Mutating an antibody against L-dopachrome isomerase

The target is L-dopachrome isomerase from Sedentaria: MPQFIINTNVPKAEIPPNMMAEVSELVSKLVGKPETYVATHVLPDQLMTFGGTTGRCALCTLYCIGKIGQEENKRYTAALMEKINRELKIDVDRMYIYYVDQERANVGWNGTTFA

The starting antibody Fv, with each chain numbered sequentially: VH: EVQLQQSGAELVKPGASVKLSCTASGFTFTKYYIHWVKQRPEQGLEWIGRIYPFPGFIRYDPKFQGKATITADTSSNSAYLQVSSLTSEDTAVYYCARMPESEDDEGYWGQGTSVTVSS VL: DIQMTQTTSSLSASLGDRVTISCRASQDVYKFVNWYQQKPDGTVKLLIYYTNKLQSGVPSRFSGSGSGTDYSLTISNLEQEDVATYFCQQYILSPYTFGGGTKLEIK

Folding the sequences together gives this model.
Amino acid sequence: MPQFIINTNVPKAEIPPNMMAEVSELVSKLVGKPETYVATHVLPDQLMTFGGTTGRCALCTLYCIGKIGQEENKRYTAALMEKINRELKIDVDRMYIYYVDQERANVGWNGTTFA
Amino acid sequence: EVQLQQSGAELVKPGASVKLSCTASGFTFTKYYIHWVKQRPEQGLEWIGRIYPFPGFIRYDPKFQGKATITADTSSNSAYLQVSSLTSEDTAVYYCARMPESEDDEGYWGQGTSVTVSS
Amino acid sequence: DIQMTQTTSSLSASLGDRVTISCRASQDVYKFVNWYQQKPDGTVKLLIYYTNKLQSGVPSRFSGSGSGTDYSLTISNLEQEDVATYFCQQYILSPYTFGGGTKLEIK
């Protein structure tokens, strides 16, 4: 089920209080899965560089069972990077998002797997 | 066929509360969001909130937080909207709807319930 | 909140015309736009979802287009039954706001 993780050197105090709720909703809309199954995680204050510099940056991963593919990922990238740019003031050329298409049998939830 | 059947018109006094119902048929109630929409006389449409009937995950427009309460009963395939502390601003038609949630999901509306708040 | 703007509040056209109703979002909504028809009796129906996908049972003379912040509904070959108010709605982020509506009349 959808998991979106954001690693960033942006300080925790600068993370807008509603950001993770809005990112959760955005991920749900983009992948077409009920929000009740979406998990979001921001890791602020990280020691990071991008292109050899320490300016604001992010390294992100989106996990999902299905809904990962060439055209889908282009849409996700456009929307998620614009959201992160708006919320965290990180330029879109200082982010990576890695997409992971999960196998049902390899995802546990509620005492079982999605197999 | 997909249907959302809403409860009948309400005439209520200021300060009271009203609870409106929306009964779903023709689809699996627990697999779709139910949304509520307000339309004041000769005004546009206002989104109130939505519920995923199980486990009951709800989002509200902040303007309606505390004014509106959305619930669902999966045993009766029904969603409810309660509007509290009624004023003349709450006089409206209230719609329930199943709305698109993704790029492949279709939508259906109930017939609306008229609520009139008068002294 | 994302604002949806329909600058044209009413529109008059003749039977058989092609009409286009515009809607502008205050930010990119990534094609998560619906179009609704509200008949004078208050009945509301979904016409178009996700910018350009036709709801089951809606005539093909209705179509939608757009990207970014600019979206439109087109009605080809206008018919008398198309007298209604048309609303756009974004559904990318709550609250899922509607446009102010465009009332279509036949002259």

All structures here are predictions, and the binding outcomes were computed from them rather than measured.

The first mutant was heavy-chain R50E + light-chain Y96L. R50, in CDR-H2, formed a salt bridge with target E35 and sat near the like-charged target K29. Y96, in CDR-L3, hydrogen-bonded to target E25 and lay against E25 and K29. Following these mutations, the target was predicted to be bound far worse than by the starting design, which remained the current lead. The complex could not be modelled reliably. An acid facing E35 may have been repelled, but the two changes could not be separated.

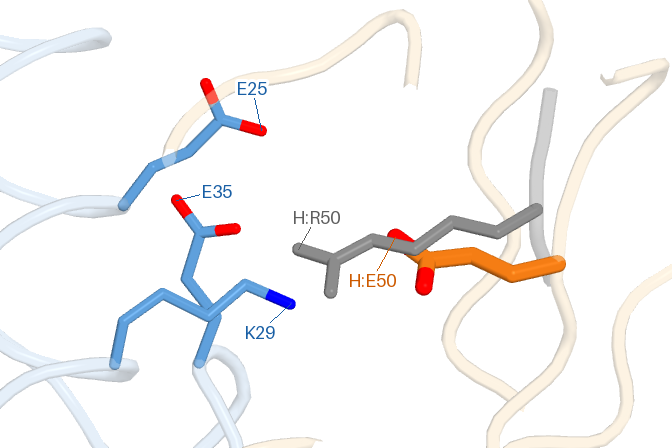
Heavy-chain R50E with target E25, K29 and E35, with the old side chain gray, the new one orange and target residues blue. Only one of the repeated predictions is pictured each time, with dashes for its possible hydrogen bonds; a bond that most other predictions lack is treated as absent in the text.

Heavy-chain P55N replaced a CDR-H2 proline resting against target T36. In terms of predicted binding, it left the antibody on par with the current lead and was not kept. The asparagine hydrogen-bonded to T36, apparently an even trade for the nonpolar contact.

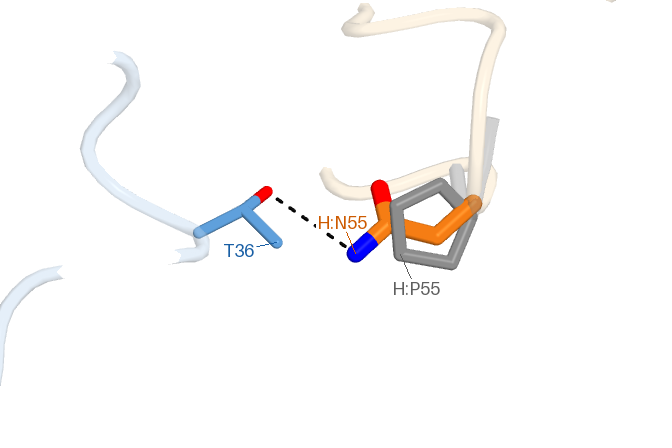
Heavy-chain P55N with target T36.

Heavy-chain P55M swapped the same proline for a longer, flexible side chain. This variant was predicted to bind about as strongly, and the lead was unchanged. Methionine also lay against target T36, and light-chain Y96 gained a hydrogen bond to target K29. Position 55 seemed tolerant.

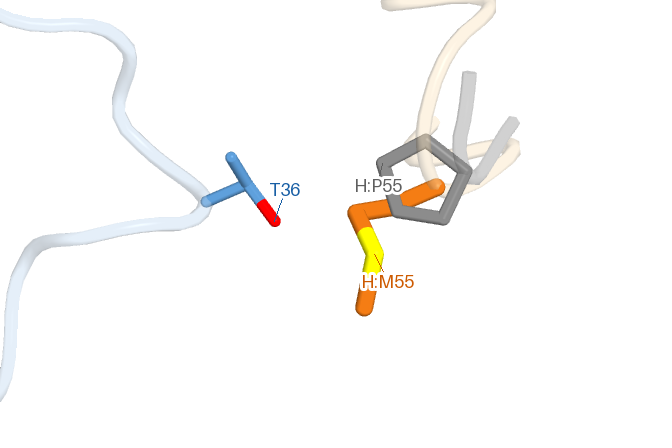
Heavy-chain P55M with target T36.

Light-chain I92V shortened a CDR-L3 residue that touched L26 and K29 on a target helix. With this mutation, the target was predicted to be bound better, and the mutant became the current lead. Valine only grazed target E25, L26 and K29, and light-chain Y96 eased away from E25, but light-chain Y30 gained contact with target L26 and E82. The smaller side chain may have let that tyrosine settle in.

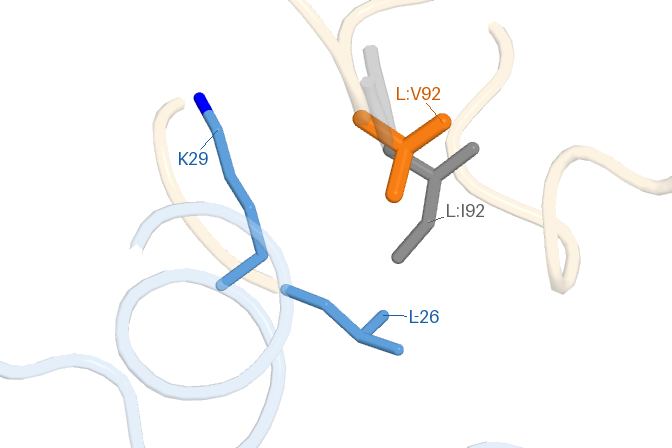
Light-chain I92V with target L26 and K29.

Next came heavy-chain Y52R + light-chain F32M. Y52, in CDR-H2, covered target P34 and T36, while F32, in CDR-L1, lay against target K29 and L30. In modelled binding, the pair made the antibody inferior to the current lead and was dropped. Methionine kept both contacts, but arginine kept only P34. Heavy-chain Y33 also lost its hydrogen bond to the backbone of target E35, and heavy-chain R59 fitted less closely against target E25. Losing either ring could have loosened the fit.

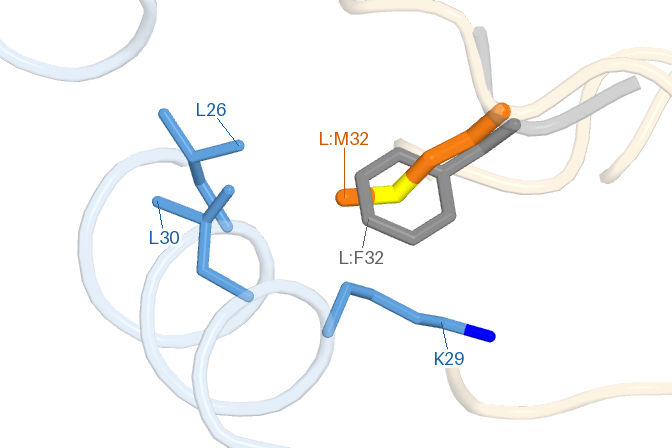
Light-chain F32M with target L26, K29 and L30.

Light-chain Y91W enlarged a CDR-L3 residue whose backbone hydrogen-bonded to target K29. The variant was expected to bind less strongly and was set aside. Tryptophan kept the bond and pressed against K29, and heavy-chain S102 reached target G32, but light-chain Y96 lost its contact with K29. The larger ring may have crowded the space around the lysine.

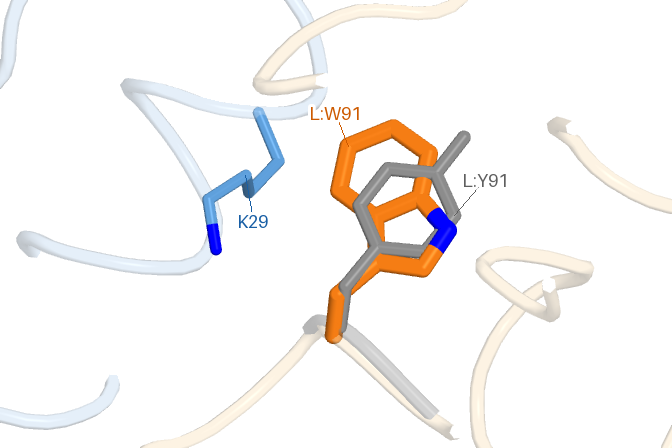
Light-chain Y91W with target K29.

Light-chain Y50Q changed a CDR-L2 tyrosine that just brushed target R75. After this mutation, modelled binding was worse than for the current lead, which stayed in place. Glutamine made no lasting contact with the target, though light-chain Q27 reached target R86. So small a loss does not readily explain the result.

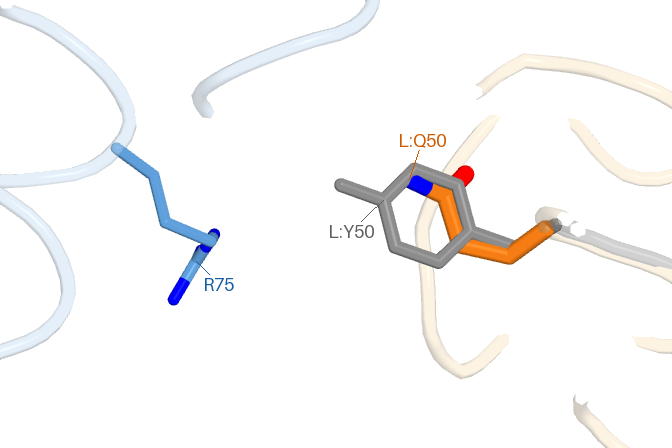
Light-chain Y50Q with target R75.

Heavy-chain Y52F removed the hydroxyl from the ring covering target P34 and T36. For computed binding, this put the mutant level with the current lead, and it was not adopted. Phenylalanine held on to P34 but not T36, suggesting that the hydroxyl and the T36 contact were both dispensable.

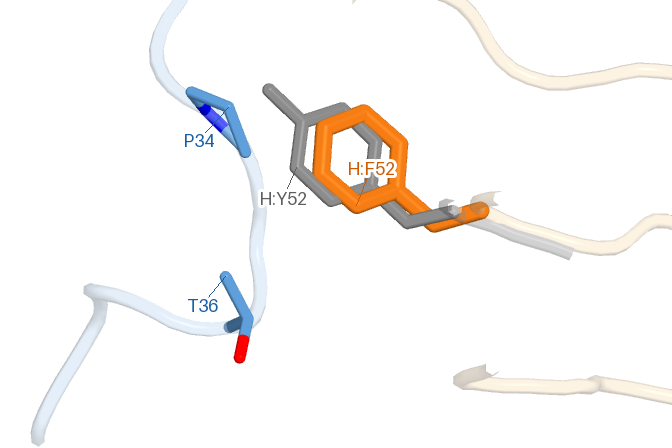
Heavy-chain Y52F with target P34 and T36.

Light-chain Y96N replaced the tyrosine that hydrogen-bonded to target E25 and leaned on target K29. This variant was expected to bind about as strongly, so the lead stood. Asparagine had no stable contact of its own. However, heavy-chain R50 gained a salt bridge with E25, light-chain Y91 moved against K29, and light-chain Q27 met target R86. Other residues may have made up for the missing ring.

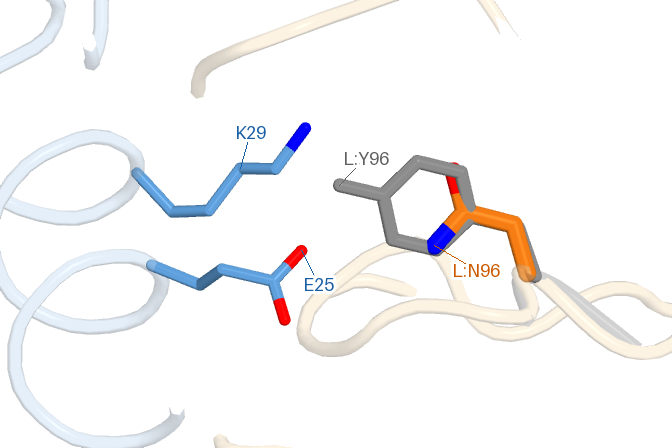
Light-chain Y96N with target E25 and K29.

Heavy-chain S102W + light-chain Y50H changed two residues on the fringe of the interface. S102, in CDR-H3, skimmed target K29 and G32, as Y50 did target R75. Following these mutations, the target was predicted to be bound worse than by the current lead, and neither was kept. Tryptophan hydrogen-bonded to the backbone of target S28 and spread over K29, G32, K33 and P34. Histidine made no consistent contact, and heavy-chain Y52 lost target T36. Given the Y50Q result, losing the light-chain tyrosine may have contributed, though the tryptophan was never tested alone.

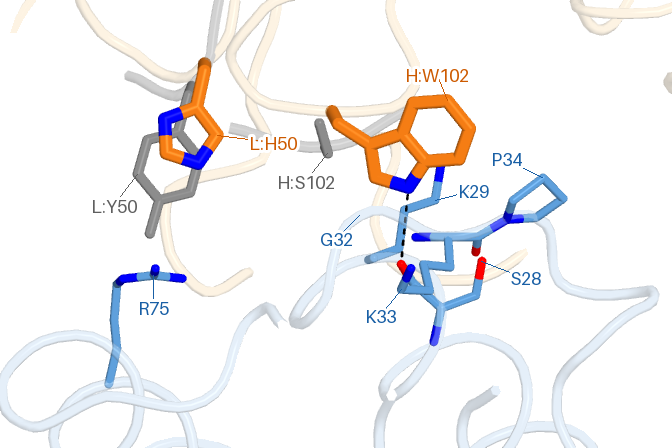
Heavy-chain S102W + light-chain Y50H with target S28, K29, G32, K33, P34 and R75.

Light-chain Y91F took the hydroxyl off the residue bonded through its backbone to target K29. In predicted binding, the mutant was on par with the current lead and did not replace it. The backbone bond survived. Alongside Y91W, this suggested that ring size mattered more than the hydroxyl.

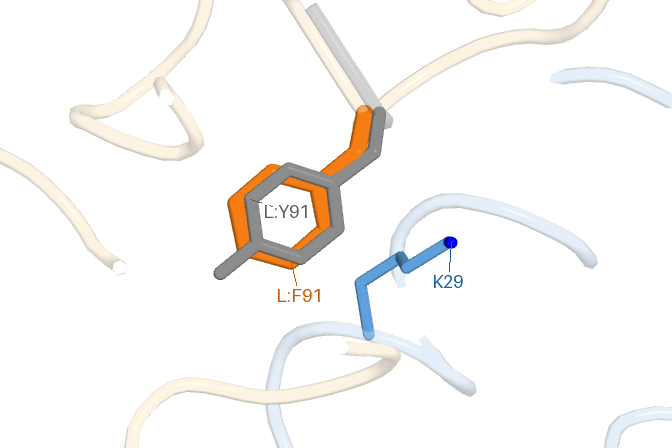
Light-chain Y91F with target K29.

Heavy-chain Y33I replaced the CDR-H1 tyrosine that hydrogen-bonded to the backbone of target E35. The variant was predicted to bind less strongly and was discarded. Isoleucine, shorter and without a polar tip, made no persistent contact. Heavy-chain R50 picked up a salt bridge with target E25 and heavy-chain P55 settled against target T36, but these apparently did not make up for the lost bond.

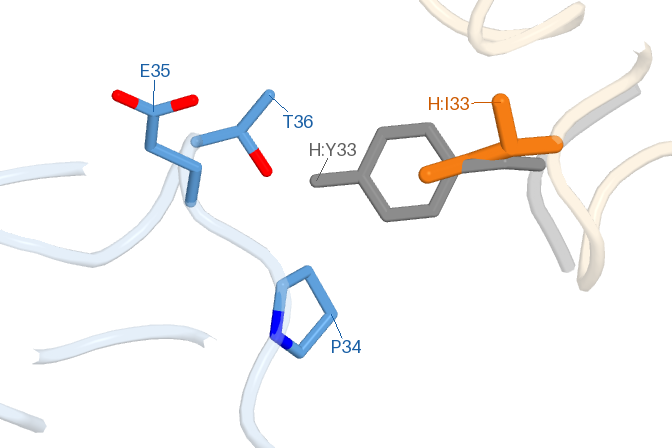
Heavy-chain Y33I with target P34, E35 and T36.

In heavy-chain F57I + light-chain F32Y, both mutations replaced phenylalanines. F57, in CDR-H2, lay across target E35 and T36, and F32 against target K29 and L30. With both changes, the target was expected to be bound worse than by the current lead, so they were dropped. Isoleucine retained only T36. Tyrosine kept its contacts and added a hydrogen bond to the backbone of K29, while light-chain Y96 traded its contact with K29 for one with target E25. Uncovering E35 might have been the cost, but neither mutation was isolated.

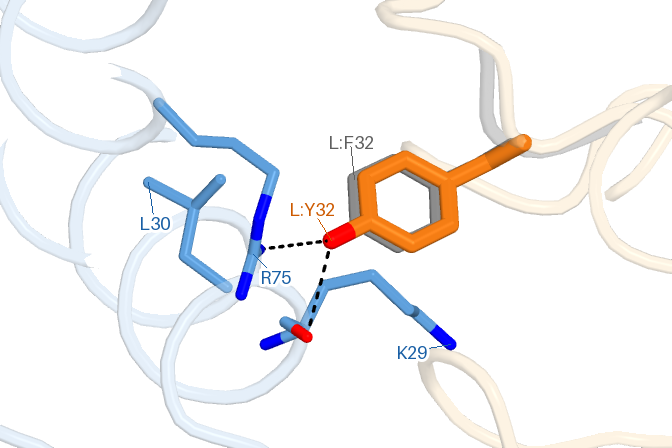
Light-chain F32Y with target K29, L30 and R75.

Light-chain L93E put a charge in place of a CDR-L3 leucine lying along target E22 and E25. This was predicted to make the binder inferior to the current lead, and the leucine stayed. Glutamate formed a salt bridge with target K83 but sat close to the acidic E22, and light-chain Y30 lost target L26. Repulsion and lost nonpolar contact likely outweighed the new bridge.

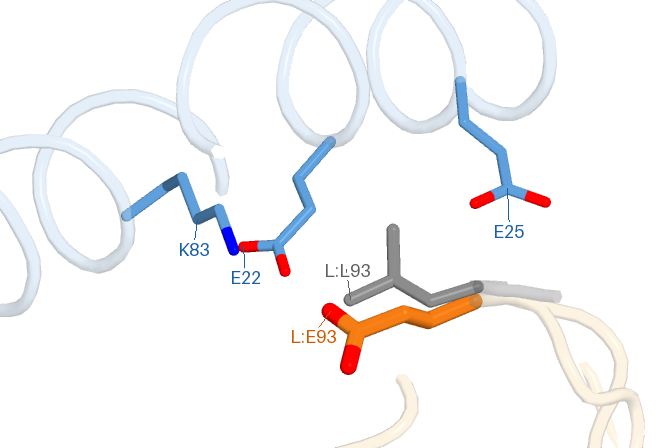
Light-chain L93E with target E22, E25 and K83.

Heavy-chain R50K changed the arginine that bridged to target E35 and sat near target K29. The variant was expected to bind more strongly, and it became the current lead, with light-chain I92V still in place. Lysine remained near K29 and lost the salt bridge, while heavy-chain Y52 lost target T36. These contacts do not explain the gain, although a slimmer positive side chain may simply have fitted better.

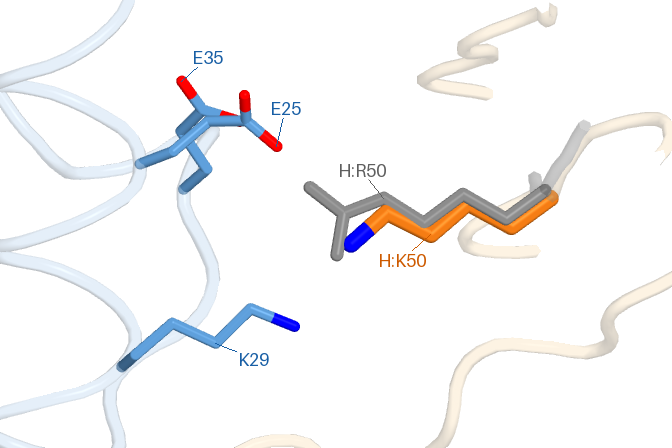
Heavy-chain R50K with target E25, K29 and E35.

Heavy-chain Y33F + light-chain Y91L altered two tyrosines, the first bonded to the backbone of target E35 and the second bonded through its own backbone to target K29. Following these mutations, predicted binding was worse than for the current lead, which was retained. Leucine preserved the K29 bond, but phenylalanine had no firm contact. Light-chain L93 also lost target E25, and light-chain Y96 lost K29. The result fitted Y33I in pointing to the Y33 hydroxyl, though the leucine may have shared responsibility.

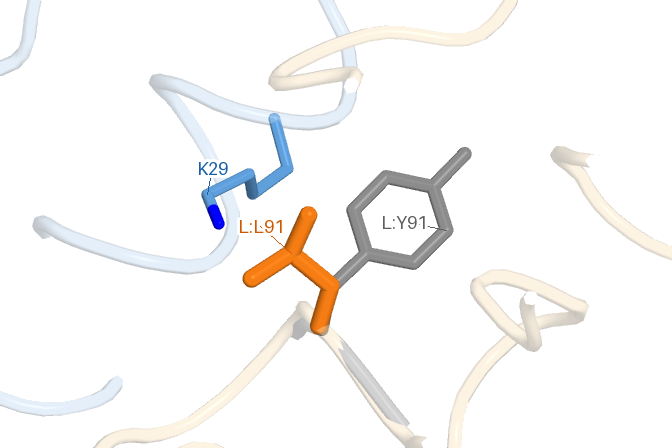
Light-chain Y91L with target K29.

Heavy-chain P55N + light-chain Y96E revisited two positions. P55 now only grazed target T36, while Y96 hydrogen-bonded to target E25 and rested against target K29. In terms of predicted binding, the pair made the antibody superior to the current lead, and both were kept. Asparagine hydrogen-bonded to T36, and glutamate formed a salt bridge with K29. Heavy-chain Y52 regained T36, and light-chain V92 closed in on target L26. Because P55N had been neutral in the starting design, the new charge pair was a plausible source of the gain, but Y96E was not tested alone.

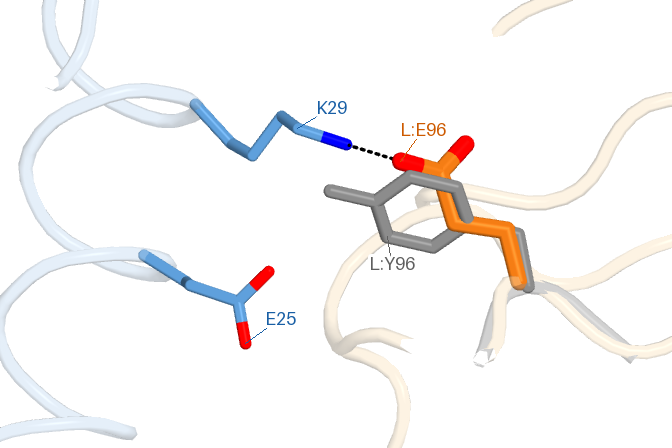
Light-chain Y96E with target E25 and K29.

That mutant was the best overall, carrying heavy-chain R50K + P55N and light-chain I92V + Y96E. It was predicted to bind far better than the starting design, with a confidently modelled interface.

The final sequence: VH: EVQLQQSGAELVKPGASVKLSCTASGFTFTKYYIHWVKQRPEQGLEWIGKIYPFNGFIRYDPKFQGKATITADTSSNSAYLQVSSLTSEDTAVYYCARMPESEDDEGYWGQGTSVTVSS VL: DIQMTQTTSSLSASLGDRVTISCRASQDVYKFVNWYQQKPDGTVKLLIYYTNKLQSGVPSRFSGSGSGTDYSLTISNLEQEDVATYFCQQYVLSPETFGGGTKLEIK

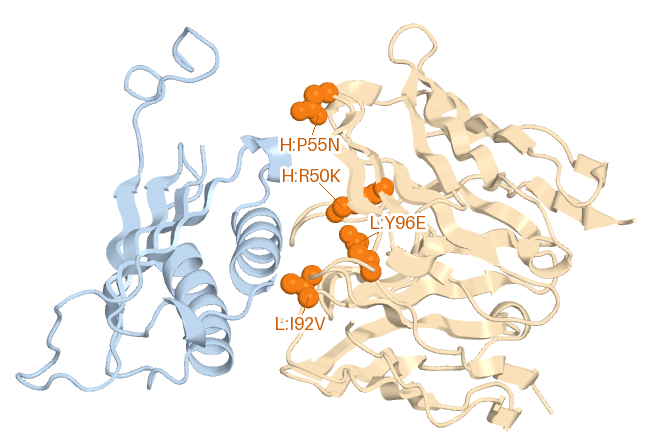
The final complex, with the target pale blue, the binder pale orange and side chains that differ from the start as orange spheres.

The predictions favor a binder built around the target helix carrying E25 and K29. K29 is met by acids at heavy-chain 101 and light-chain 96, a ring at light-chain 32, and the backbone of light-chain 91, where tyrosine or phenylalanine fits. E25 takes hydrogen bonds from light-chain S94 and a salt bridge from heavy-chain R59. Beside these, the models prefer a small nonpolar valine at light-chain 92, leucine at 93, and light-chain Y30 reaching target L26 and E82.

Around target P34, E35 and T36, they favor the hydrogen-bonding tyrosine at heavy-chain 33, with rings retained at heavy-chain 52 and 57 and some freedom at 55. Lysine is preferred to arginine at heavy-chain 50. Near target R75, which pairs with heavy-chain E103, light-chain Y50 appears worth keeping. The changes to avoid are tryptophan at light-chain 91, an acid at light-chain 93, loss of heavy-chain Y33, and the combination of heavy-chain R50E with light-chain Y96L.